Designing a minibinder against a Verrucomicrobiaceae N-acetyltransferase

The target is an N-acetyltransferase from Verrucomicrobiaceae, possibly a single domain of the protein.

Target sequence: MMPPPSAAWKSSTSSTRWTSSPRHRKRILPEPPSAMARFRLEKAAASDKTALFAIHELLFKDQITKVWGWDGGWQRANFDEEWERVETLVIRDETGLAGYLQKERHPDHIYVLNLALLPGSQGNGIGGEVMGLLKEEARTLGKCLRLSVFHINERALAFYLRHGFHIRESTATGLKLVWPGP

Starting minibinder: MSDIKVMDMTVVDEDGEEIEVTVTFRWDDDDWRWRVIDARDENGEELSEELKQAIDEDFGERMTER

Every structure and effect described here is a computed prediction, and none rests on a binding measurement.

The first design mutates binder glutamate 61 to proline and glutamate 65 to glycine, and is predicted to weaken binding. Neither it nor the starting sequence, which remains the baseline, can be placed reliably on the target, so contacts offer no explanation. Proline may disturb the binder's helix at position 61.

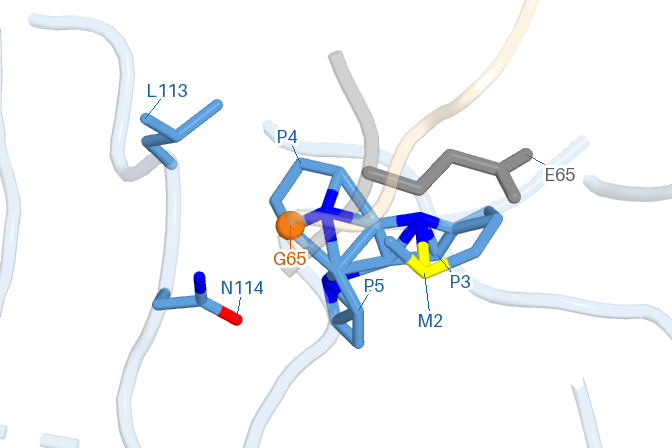
Glutamate 65 to glycine near target Pro5, Leu113 and Asn114, with the old binder overlaid on the new pose; old side chains are gray, new ones orange and target residues blue. These views use one predicted model apiece and draw its polar contacts as dashes; a bond that most other predictions lack is treated as absent in the text.

Mutating arginine 62 to lysine, in the same helix, is computed to be unfavorable. The positive charge is conserved, but the binding mode remains undefined.

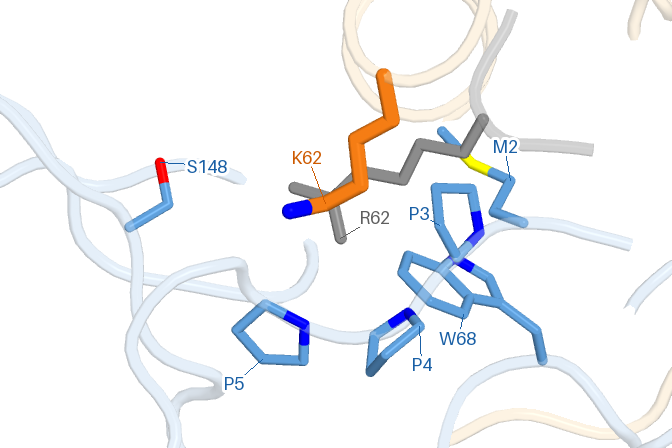
Arginine 62 to lysine, overlaid near target Pro5, Trp68 and Ser148.

The combination of tryptophan 32 to phenylalanine, phenylalanine 59 to leucine and threonine 64 to tryptophan is disfavored by the calculation. It redistributes bulk between the binder's third strand and its helix without producing a credible interface.

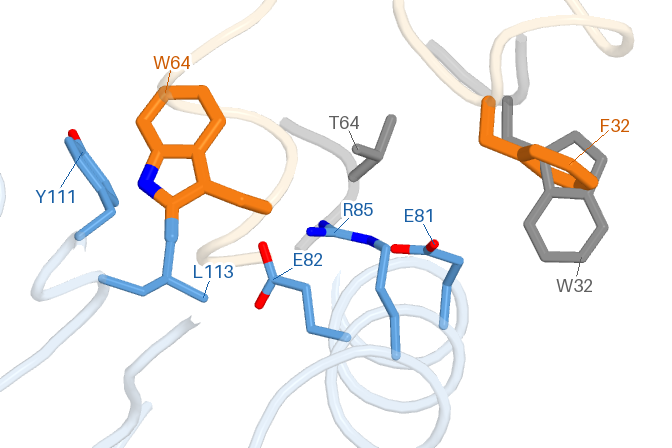
Tryptophan 32 to phenylalanine and threonine 64 to tryptophan, overlaid near target Glu81, Glu82, Arg85, Tyr111 and Leu113.

Glutamate 61 to arginine is predicted to destabilize the complex. This reverses a charge on the helix, though the pose is too uncertain to identify a partner for either residue.

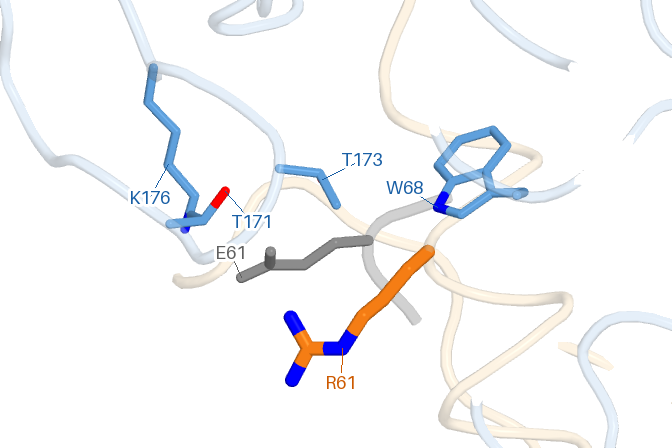
Glutamate 61 to arginine, with target Trp68, Thr171, Thr173 and Lys176.

Threonine 64 to valine is also computed to be unfavorable. Exchanging a hydroxyl for a methyl group preserves the branched shape and leaves the placement unresolved.

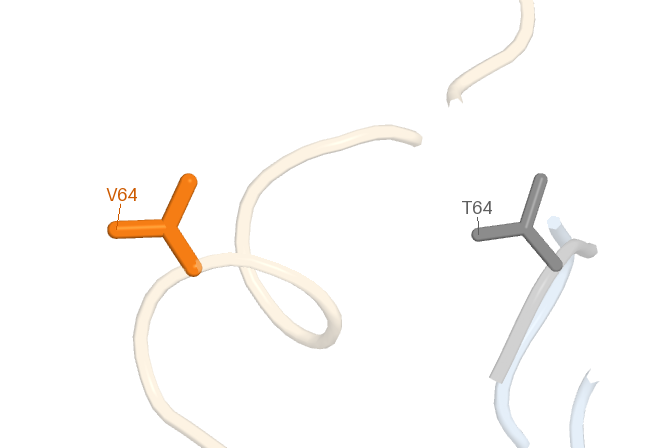
Threonine 64 to valine in overlay, with no target residue near enough to draw.

Aspartate 31 to proline is predicted to weaken binding. Proline restricts this binder loop and removes a backbone hydrogen-bond donor, but there are no dependable contacts to link either change to the outcome.

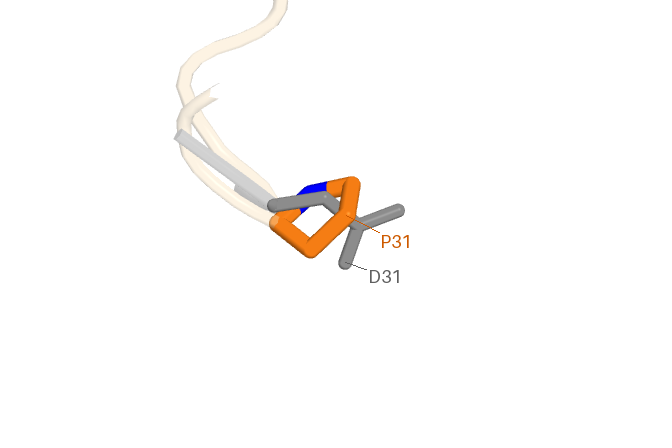
Aspartate 31 to proline in overlay, with no target residue within drawing range.

A design pairing lysine 5 to tyrosine, in the first strand, with leucine 51 to isoleucine, in the helix, is disfavored. Again no clear binding mode emerges.

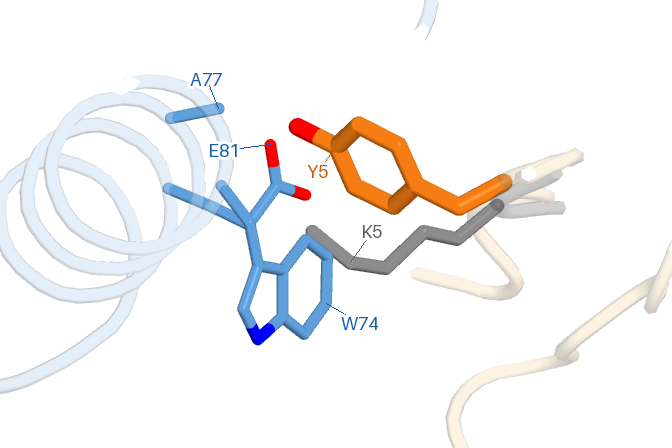
Lysine 5 to tyrosine, overlaid near target Trp74, Ala77 and Glu81.

Tryptophan 32 to alanine with arginine 66 to leucine is predicted to destabilize the complex. The binder gives up a large ring and its terminal positive side chain, and its position is still uncertain. The starting sequence remains the baseline.

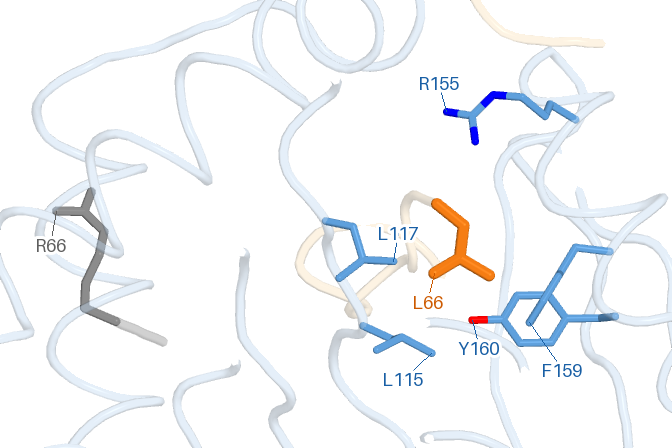
Arginine 66 to leucine, overlaid near target Leu115, Leu117, Arg155, Phe159 and Tyr160.

Together, isoleucine 4 to valine, methionine 7 to leucine and glutamate 65 to isoleucine are predicted to strengthen binding, and this design becomes the baseline. The binder now has a well-defined pose. In its first strand, Leu7 rests against Trp74 and Glu81 of a target helix, while Val4 only grazes Glu81 and Arg85. In its terminal loop, Ile65 lies on the target strand bearing Ser148, Val149 and Phe150. That largely nonpolar surface plausibly suits isoleucine better than a charged glutamate, although the three contributions cannot be separated.

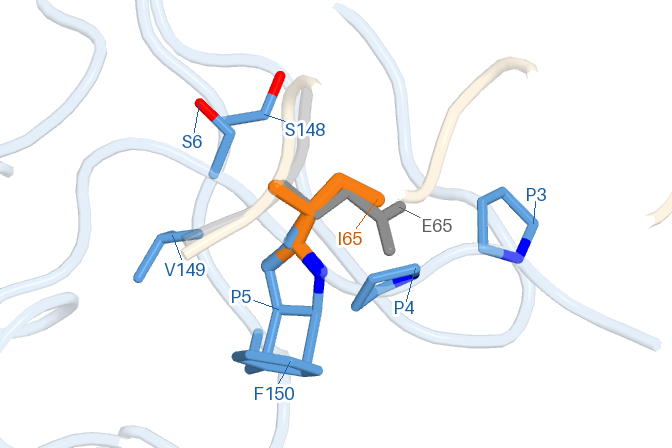
Glutamate 65 to isoleucine, with target Ser148, Val149, Phe150 and Pro3 through Ser6.

Methionine 9 to valine with threonine 64 to asparagine is predicted to weaken binding sharply, and the defined pose is lost. In the baseline, binder Met9 contacts target Trp74, and the backbone of Thr64 hydrogen-bonds to target Tyr111. Valine may be too short to reach the tryptophan, and asparagine is generally a poor helix former. Either mutation could be responsible, and neither is kept.

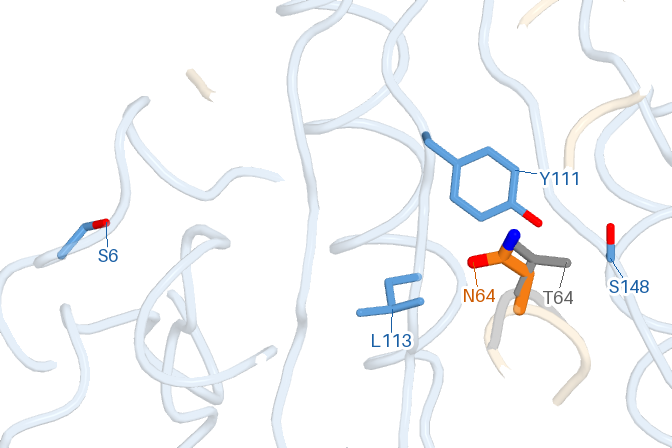
Threonine 64 to asparagine, with target Ser6, Tyr111, Leu113 and Ser148.

Lysine 5 to arginine is computed to be strongly unfavorable. Binder Lys5 forms salt bridges with target Glu81 and Glu82, lies against Glu81 and hydrogen-bonds to Asn78, all close to the positively charged Arg85. With arginine, the binder can no longer be placed reliably. Charge alone is therefore insufficient, and the compact amine of lysine may fit this cluster better than a broad guanidinium group.

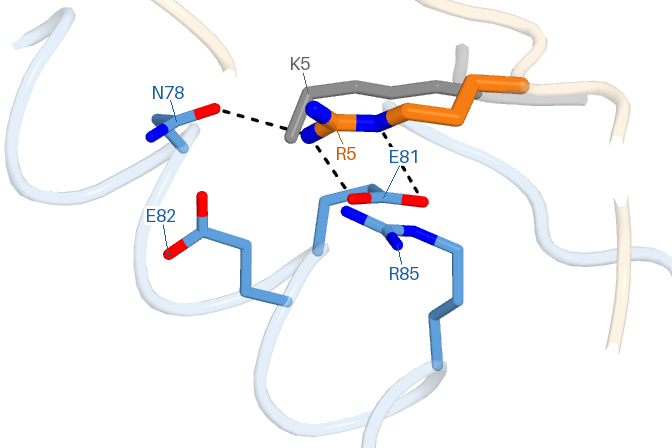
Lysine 5 to arginine, with target Asn78, Glu81, Glu82 and Arg85.

The calculation heavily disfavors lysine 5 to tyrosine combined with tryptophan 34 to glutamate. Tyrosine cannot form the salt bridges of Lys5, and glutamate removes the third-strand ring that lies against target Arg85. Although glutamate could in principle pair with that arginine, the pose dissolves. The result is consistent with a need for lysine, but does not isolate it, and the baseline is unchanged.

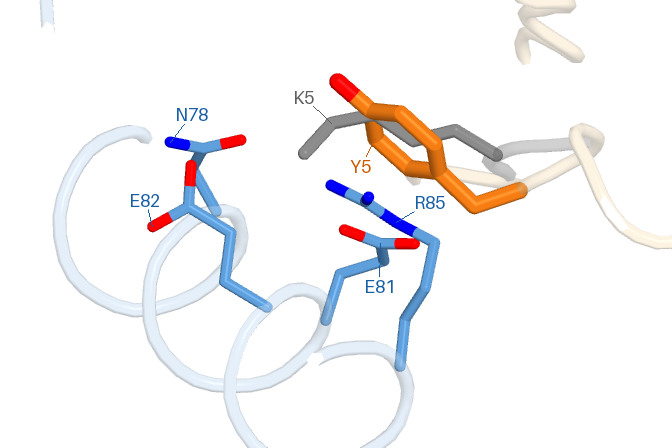
Lysine 5 to tyrosine, laid onto the baseline pose, with target Asn78, Glu81, Glu82 and Arg85.

Aspartate 3 to phenylalanine is predicted to stabilize the complex greatly and is carried forward. Asp3, in the binder's first strand, has no persistent contact, whereas Phe3 lies against Glu104 and His106 on a target strand. The ring probably helps by covering these side chains, and removing a negative charge near Glu104 may contribute. Elsewhere, binder Ile65 gains contact with target Thr173.

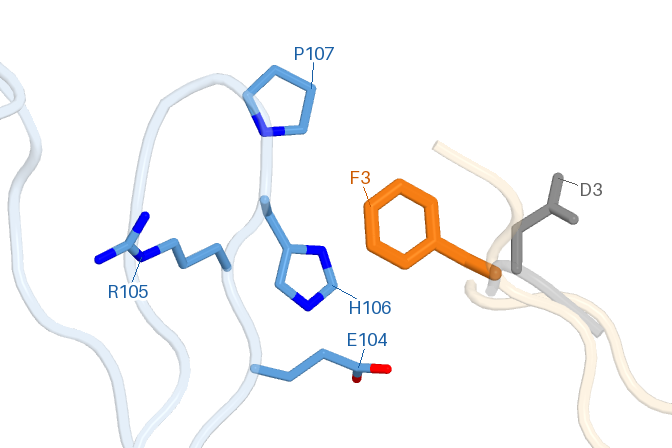
Aspartate 3 to phenylalanine, with target Glu104, Arg105, His106 and Pro107.

Phenylalanine 59 to tyrosine with threonine 64 to alanine is favored by the calculation, and both enter the baseline. Tyr59 keeps the aromatic contact with target Trp74. Ala64 loses threonine's packing against target Tyr111 but retains the backbone hydrogen bond to it. Binder Trp32 now reaches Tyr111, and binder Glu61 settles against target Thr173. A small, helix-friendly alanine may allow this adjustment, an inference compatible with the poorer designs carrying tryptophan, valine or asparagine here. The gain, however, belongs to the pair.

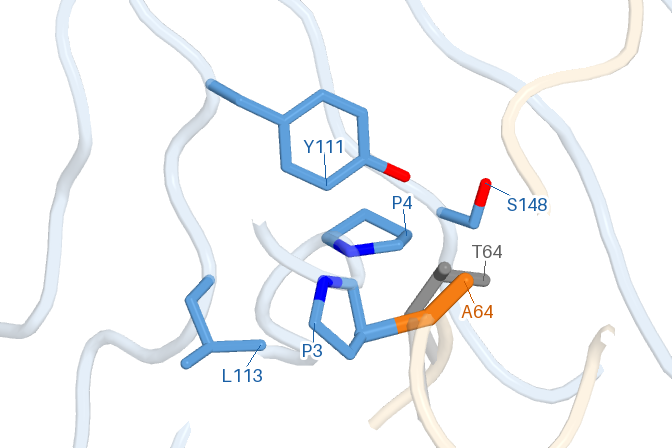
Threonine 64 to alanine, with target Pro3, Pro4, Tyr111, Leu113 and Ser148.

Aspartate 31 to glutamine with isoleucine 65 to arginine is predicted to weaken binding substantially, so neither is retained. Gln31 preserves the backbone hydrogen bond to target Lys176, though it gives up a negative charge. Arg65 still covers target Ser148 through Phe150 and Thr173, reaches Gly174, and adds hydrogen bonds to Ser148, Thr171 and Thr173, but loses isoleucine's contact with Trp68. Binder Phe3, Trp32 and Glu61 also lose their packing against Glu104, Tyr111 and Thr173, respectively. The new hydrogen bonds may not repay burying a charge and loosening these contacts, although position 31 could share the responsibility.

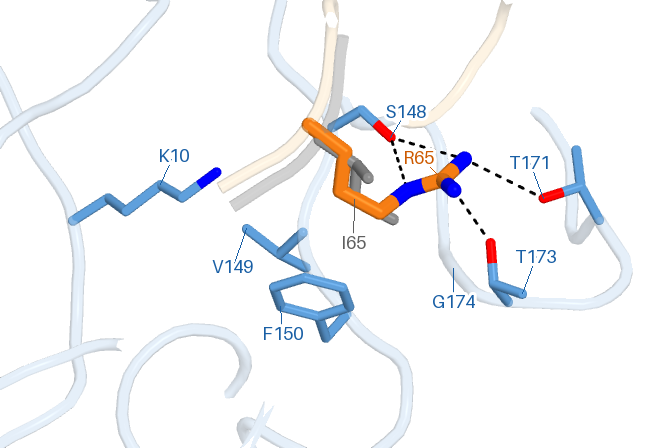
Isoleucine 65 to arginine, with target Ser148, Val149, Phe150, Thr171, Thr173 and Gly174.

The best design overall carries Phe3, Val4, Leu7, Tyr59, Ala64 and Ile65. It has a confidently modelled interface and is predicted to bind far more strongly than the starting sequence.

Final minibinder: MSFVKVLDMTVVDEDGEEIEVTVTFRWDDDDWRWRVIDARDENGEELSEELKQAIDEDYGERMAIR

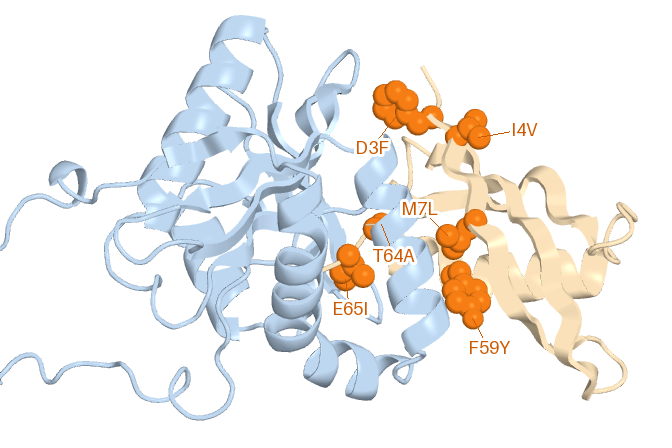
The final complex, with the target pale blue, the binder pale orange and side chains that differ from the start as orange spheres.

Against this target, the predictions favor broad nonpolar and aromatic coverage supported by well-placed charges. Target Trp74 gathers binder Leu7, Met9, Tyr59, Arg62 and Met63, suggesting a preference for rings and long aliphatic segments around it. Binder Trp32 spans target Tyr111, Arg146, Leu147, Arg168 and Lys176 through Val178, while Trp27 covers His106 and Tyr111, and Trp34 meets Arg85. Among the polar contacts, binder Asp29 pairs with target Arg146, Glu61 hydrogen-bonds to Thr171 and Thr173, and Arg66 pairs with Glu82 while its backbone bonds to that of Ser148.

The clearest preferences, each isolated by a single mutation, are for an aromatic ring at binder position 3, against target Glu104 and His106, and for lysine at position 5, beside target Asn78, Glu81 and Glu82. Combined mutations more tentatively favor a small residue at position 64 and a branched hydrophobic one at 65, on the target's Ser148 to Phe150 strand. The calculations argue against substituting arginine for Lys5 and, less conclusively, against shortening Met9, removing the ring of Trp34 or placing a charge at position 65, even one that adds hydrogen bonds.